# Designing a minibinder against the strand and helix of Pcc1

A phenylalanine sits midway along the first strand of Pcc1, an archaeal protein annotated as a transcription factor, beside one of its helices. An 88-residue minibinder was modelled across both elements. All structures and outcomes described here were computed, and none was measured experimentally.

Target sequence: MIILAEFEFDLGTISRIIYESLLPELEEEYQRTRSTLRLEQDTLILNVEADDLVSMRAALNGWLRLVKISCEMTSMHKL

Starting binder: QEREVELYESPENRRRIQEFIRELERRPGLTVMDAIIELANHILDLAGEEAGPSERAVLRARIPAEELSKPASPESLLRAFGIPPPSQ

Structure prediction before any mutation:
Amino acid sequence: MIILAEFEFDLGTISRIIYESLLPELEEEYQRTRSTLRLEQDTLILNVEADDLVSMRAALNGWLRLVKISCEMTSMHKL
Amino acid sequence: QEREVELYESPENRRRIQEFIRELERRPGLTVMDAIIELANHILDLAGEEAGPSERAVLRARIPAEELSKPASPESLLRAFGIPPPSQ
């Protein structure tokens, strides 16, 4: 079974900052997953492909929590 | 006939997801990102019950910027995942 996940986040003016903060996480190859991260204008697009549900859950929990934390931290520094 | 199957395509899974979203609404102070994480995990749990070995299971969501600054709402969560509202 192949599971595909695509999450699009309209981040507005902070999109580049969030995108750049997440790029290093692509260097961490999780077993049985393939992830891409794209920035199209102000939209951050995360794609994950996984070979099983356990792998997809681990990847999505990791990625989505990172997006959440990055957005929160960037909002805290906004004056 | 080979196609991507969305994890919530079955009527039973749609009802379970809609019910889960109502439970999330009862949690005060839940941010949209926390709700998205909880809902994604719930959808993956349902997929483990239904997906066949030959199917490609798909999960898609889009979160508008205006939703990131608001508490989660059932309507915005359903819209983010492309799930029709319940008919009640």

That phenylalanine, target Phe7, met binder Ile36, Leu59, Ala61 and Phe81. The binder's second strand paired with the target's first through backbone hydrogen bonds, while its second helix lay against the target helix carrying Arg57, Asn61, Leu64 and Lys68. Each candidate introduced replacements into the baseline, the best binder so far.

## The helix face and the end of the paired strand

The takeaway for Ile37→Lys with Arg62→His was that predicted binding deteriorated. Binder Ile37 had rested on target Leu64 and Arg65; lysine kept Leu64 but shifted toward Asn61. On the strand, histidine formed hydrogen bonds with target Glu8 and Asp10 in place of arginine's salt bridges. A positive charge near target Arg65 may have been unwelcome, though either replacement could have been responsible.

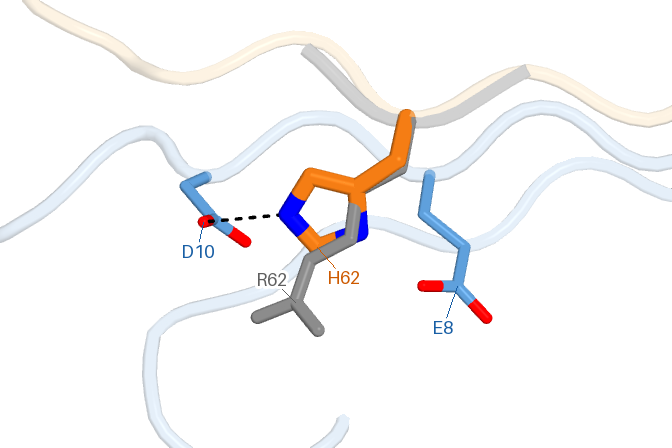
Arg62→His beside target Glu8 and Asp10, with the old side chain gray, the new one orange and target residues blue. Throughout, dashed lines are the polar contacts of just the one model drawn; the text follows the consensus of the predictions, so the two can differ.

The computed effect of Asp45→Leu with Ile63→Arg was greatly reduced target engagement. Helical Asp45 had formed a salt bridge with target Arg57, whereas leucine found no stable partner. Binder Arg63 preserved the strand's backbone bonds but gave up isoleucine's packing on target Phe9. Losing a charge pair and an apolar contact together plausibly explained the drop.

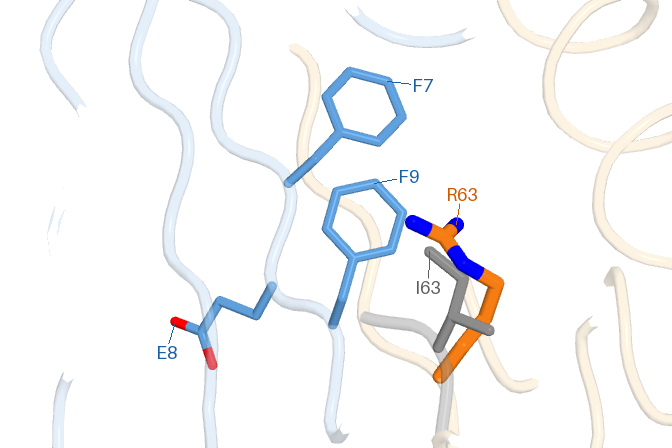
Ile63→Arg with target Phe7, Glu8 and Phe9.

Following Asp34→Glu and Ile37→Met, predicted affinity decreased. Binder Asp34 had paired with target Lys68, which the longer glutamate only grazed. Methionine kept target Leu64 but lost Arg65. Both replacements were conservative, suggesting that side-chain length and shape mattered on this helix.

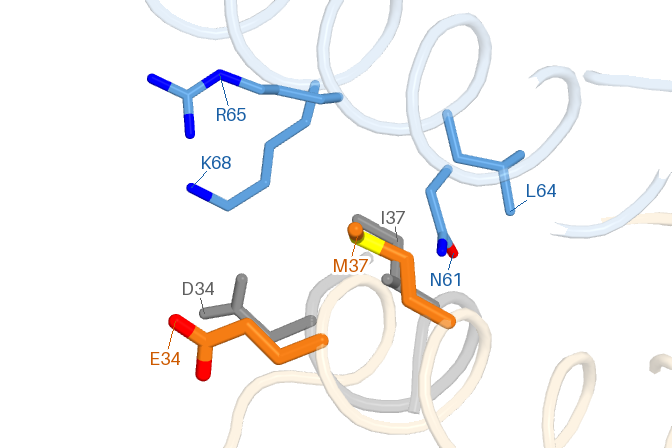
Ile37→Met and Asp34→Glu facing target Asn61, Leu64, Arg65 and Lys68.

## The loop beyond the strand

Modelled engagement by the Leu68→Met variant intensified. In the binder loop following the paired strand, leucine had only brushed target Asp10 and Leu11; methionine packed against Cys71 on the target helix. Binder Met33 also gained target Leu64, and Ile63 gained target Phe7 as Ile36 lost it. The flexible, unbranched side chain probably reached apolar surface that leucine could not. Met68 entered the baseline.

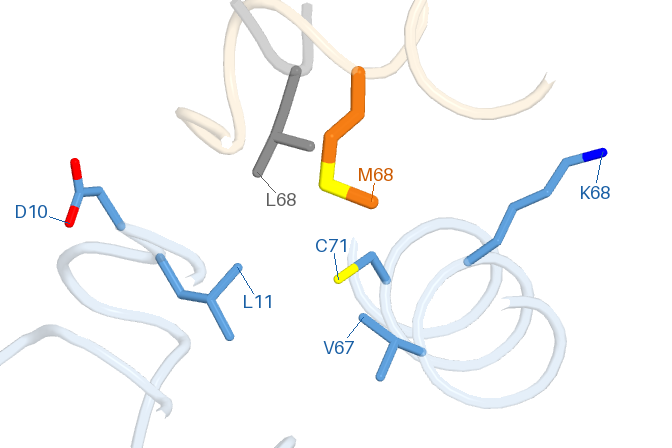
Leu68→Met among target Asp10, Leu11, Val67, Lys68 and Cys71.

## Around the target's phenylalanines

In the variant carrying Met33→Leu and Ala57→Arg, predicted recognition was poorer. Binder Met33 had spanned target Phe9, Leu64 and Lys68, connecting strand and helix, but leucine retained only Lys68. Arginine, early in the binder's paired strand, kept the backbone bonds and added packing on target Met1. The shrunken contact at position 33 seemed the likelier cause, although it was not isolated.

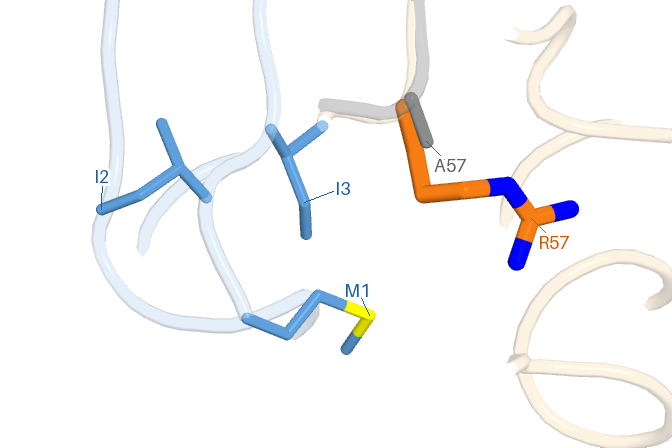
Ala57→Arg near target Met1, Ile2 and Ile3.

When Ile63→Val was modelled, binding appeared essentially unaffected. Valine lost isoleucine's contact with target Phe7 but retained Phe9 and the backbone bonds to Glu8 and Asp10. A branched hydrophobe reaching Phe9 was apparently sufficient, a contact the earlier arginine had lacked. The baseline kept Ile63.

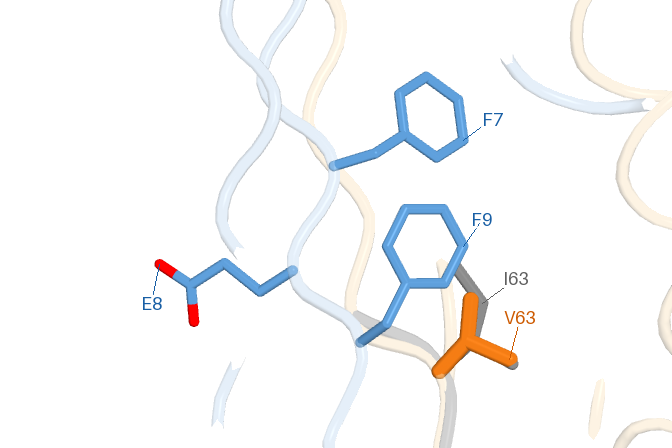
Ile63→Val alongside target Phe7, Glu8 and Phe9.

For Pro53→Phe with Ala61→Asn, the upshot was a sharp deterioration in predicted binding. In the binder loop before the strand, proline had scarcely met target Met1, while phenylalanine packed on Met1 and Ile3. Asparagine kept alanine's backbone bonds and its contact with target Phe7, but binder Ile63 and Phe81 both lost that ring. A larger, polar residue may have disrupted the cluster around it.

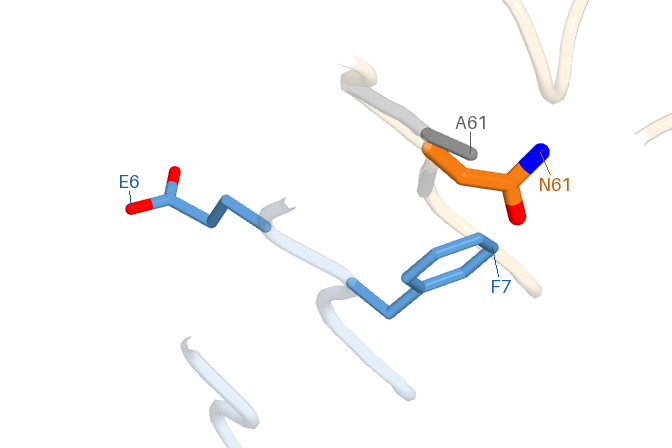
Ala61→Asn next to target Glu6 and Phe7.

Arg56→Val with Ala61→Leu greatly reduced computed target engagement. Valine packed on target Leu4, which arginine had only skimmed. Binder Leu61 still touched target Phe7, yet binder Met33, Val58 and Ile63 lost their contacts with target Phe9, Leu4 and Phe7, respectively. Polar and apolar substitutes for Ala61 had now both accompanied large losses, suggesting a limit on size, though neither was tried alone.

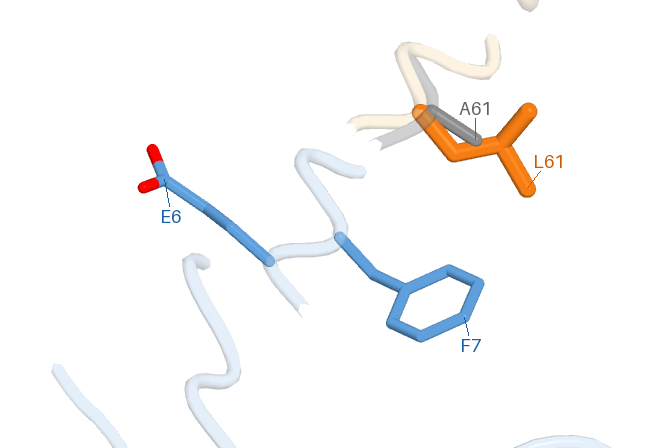
Ala61→Leu next to target Glu6 and Phe7.

## The target helix and its neighboring loop

With Gln1→Met and Met68→Trp, expected affinity fell below the baseline. The binder's first residue went from a marginal contact with target Leu4 to no lasting contact. Tryptophan retained target Cys71 and added Leu11, so the contacts did not explain the decline. Its rigid bulk may have fitted less well than methionine.

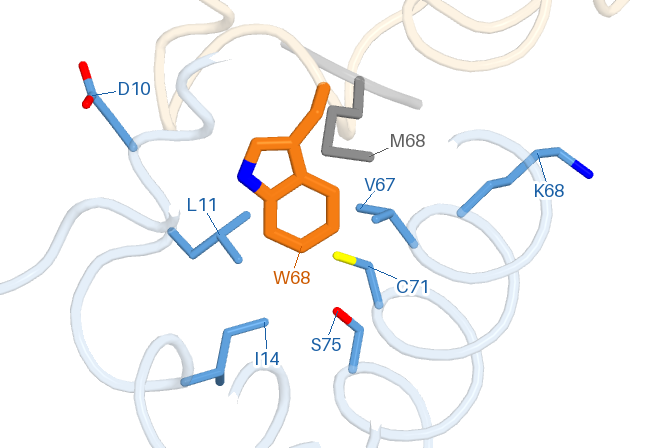
Met68→Trp amid target Asp10, Leu11, Ile14, Val67, Lys68, Cys71 and Ser75.

Engagement by the Asp34→Tyr, Asn41→Tyr variant waned steeply in the model. Binder Tyr34 exchanged the salt bridge to target Lys68 for packing on it and a hydrogen bond to Glu72. Binder Asn41 had bonded to target Arg57 and Asn61, whereas tyrosine held only Asn61. Binder Leu44 also lost target Arg57, and Phe81 lost target Phe7. The large rings perhaps disturbed a helix face better served by short polar groups.

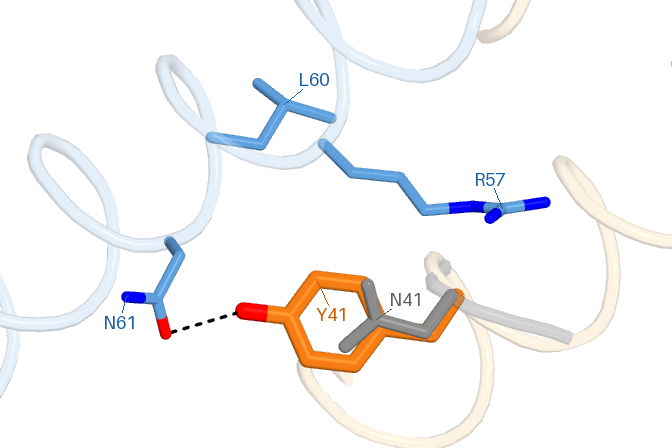
Asn41→Tyr opposite target Arg57, Leu60 and Asn61.

With Ala65→Leu and Pro74→Ser, predicted recognition was better. Alanine, just past the binder's paired strand, had made a backbone bond to target Asp10 and touched Leu11. Leucine kept both and extended to target Ile14 and Cys71. Position 74, in the binder's third helix, had no persistent target contact before or after. Fuller coverage of the apolar patch was the natural explanation, although an indirect contribution from serine remained possible. Both replacements joined the baseline.

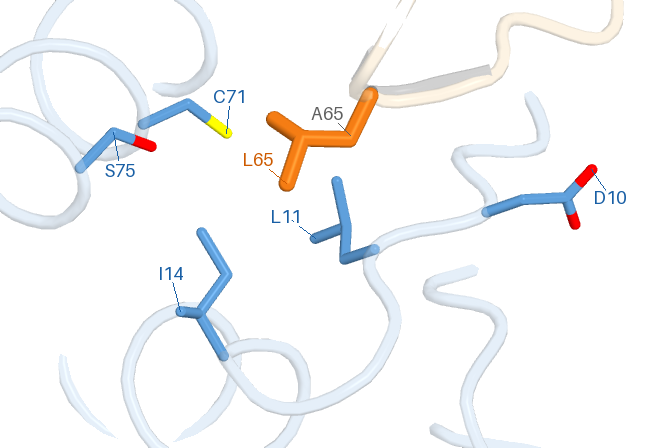
Ala65→Leu with target Asp10, Leu11, Ile14, Cys71 and Ser75.

## Along the target's first strand

Modelling Arg56→Ile left binding about where it was. Arginine in this baseline packed on target Leu4, and isoleucine covered both Ile2 and Leu4. Binder Ala57 picked up target Ile3, while Val58 lost target Leu4. The packing seemed to have been mostly redistributed, and the replacement was not adopted at this point.

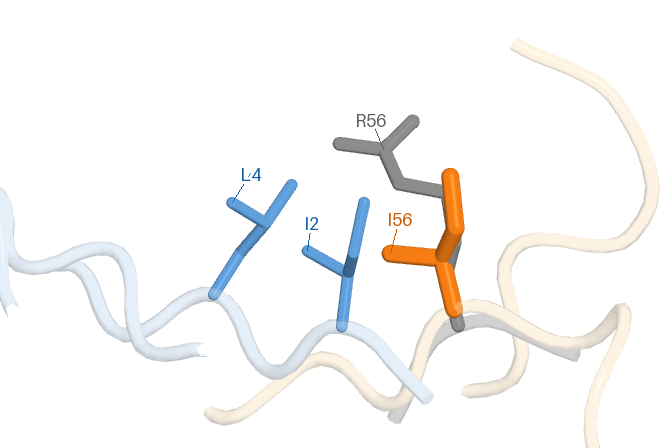
Arg56→Ile against target Ile2 and Leu4.

The message from Ala57→Leu with Arg62→Tyr was that predicted binding held steady. Leucine added packing on target Met1 and Ile3 while keeping the backbone bonds. Tyrosine traded the salt bridges to target Glu8 and Asp10 for packing and a hydrogen bond on Asp10. Either the changes offset each other or those salt bridges contributed little. The baseline stood.

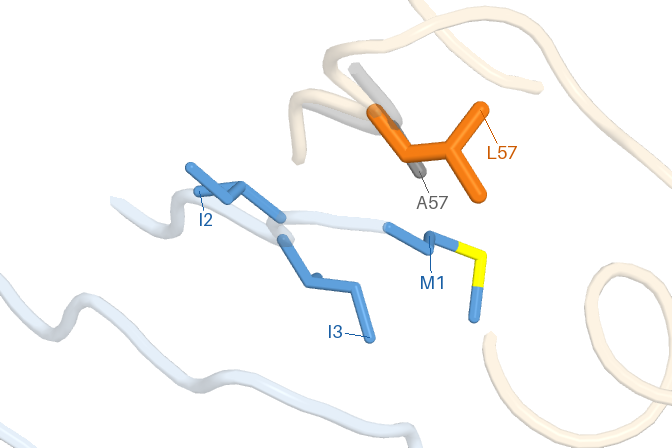
Ala57→Leu near target Met1, Ile2 and Ile3.

Under Ala57→Val with Met68→Ile, computed engagement was comparable to the baseline. Valine, like leucine, added target Met1 and Ile3. Binder Met68 by now touched target Phe9 as well as Cys71, and isoleucine kept only Cys71. A small gain may have balanced a small loss, and neither replacement was retained.

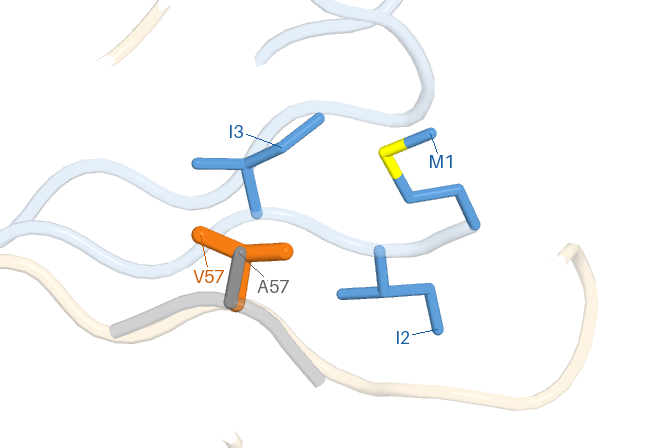
Ala57→Val near target Met1, Ile2 and Ile3.

Following Arg56→Ile with Ala57→Pro, predicted affinity increased. Isoleucine again covered target Ile2 and Leu4. Proline packed on target Ile3 and kept the backbone bond to Leu4 but, lacking an amide hydrogen, lost the one to Ile2. Binder Asn41 also lost its bond to target Arg57. Since Ile56 alone had been neutral, the gain pointed to proline or to the pairing. Leucine and valine had reached Ile3 without a net benefit, so proline may have helped by stiffening the start of the strand. Both replacements were carried forward.

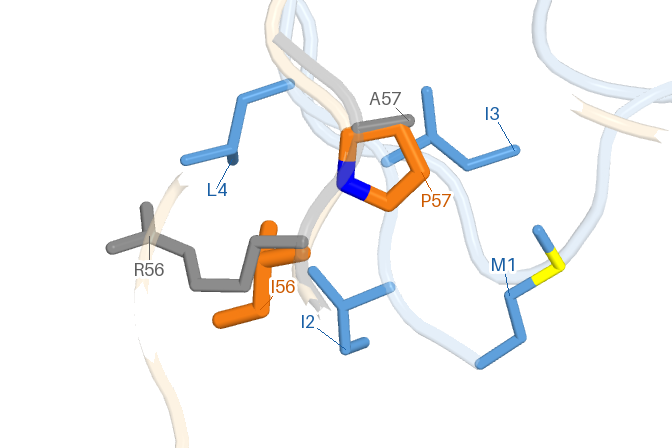
Ala57→Pro and Arg56→Ile along target Met1, Ile2, Ile3 and Leu4.

Modelled engagement by the Arg60→Gln variant persisted essentially unchanged. Both side chains on the binder strand made only glancing contact with target Glu6, so the positive charge probably contributed little. The baseline kept Arg60.

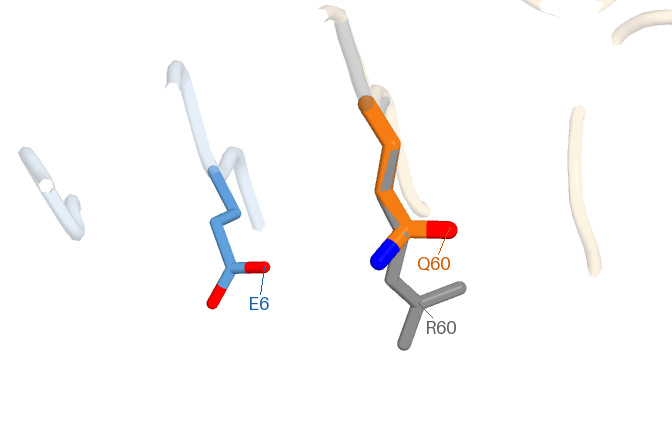
Arg60→Gln beside target Glu6.

## The assembled interface

The best design carried Arg56→Ile, Ala57→Pro, Ala65→Leu, Leu68→Met and Pro74→Ser. It was predicted to bind far better than the starting design, with a confidently modelled interface.

Final binder: QEREVELYESPENRRRIQEFIRELERRPGLTVMDAIIELANHILDLAGEEAGPSEIPVLRARIPLEEMSKPASSESLLRAFGIPPPSQ

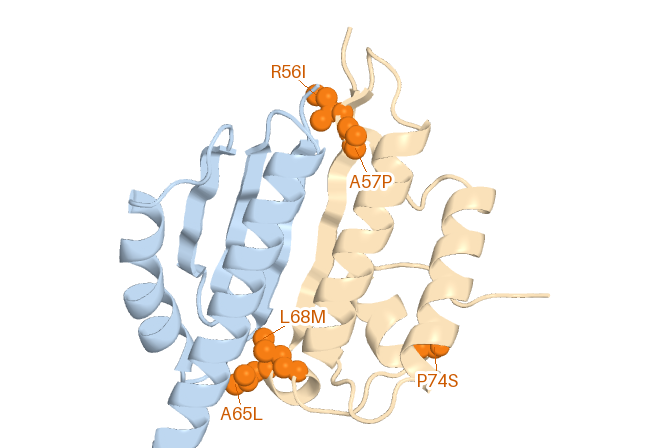
The final complex, with the target pale blue, the binder pale orange and side chains that differ from the start as orange spheres.

## What Pcc1 asks of a binder

The predictions favored a strand paired with the target's backbone from Leu4 to Asp10, with hydrophobes on either side of a small residue: binder Leu59, Ala61, and isoleucine or valine at 63. With Phe81, these covered target Phe7 and Phe9. Ile56 and Pro57 together suited the target's apolar N-terminus. Beyond the strand, Leu65 and a medium-sized hydrophobe at 68, with methionine the best supported, covered target Leu11, Ile14 and Cys71.

On the binder helix, the models favored keeping Met33, Ile37 and Leu44 for packing, Asp34 and Asp45 opposite target Lys68 and Arg57, and Asn41 opposite target Asn61. Charge appeared dispensable at binder position 60 and possibly at 62.

The predictions argued against enlarging Ala61, placing a charge at 37 or 63, disturbing the helix's aspartates, and putting bulky aromatics at 34, 41 or 68. Those warnings came from paired replacements, so individual blame remained uncertain.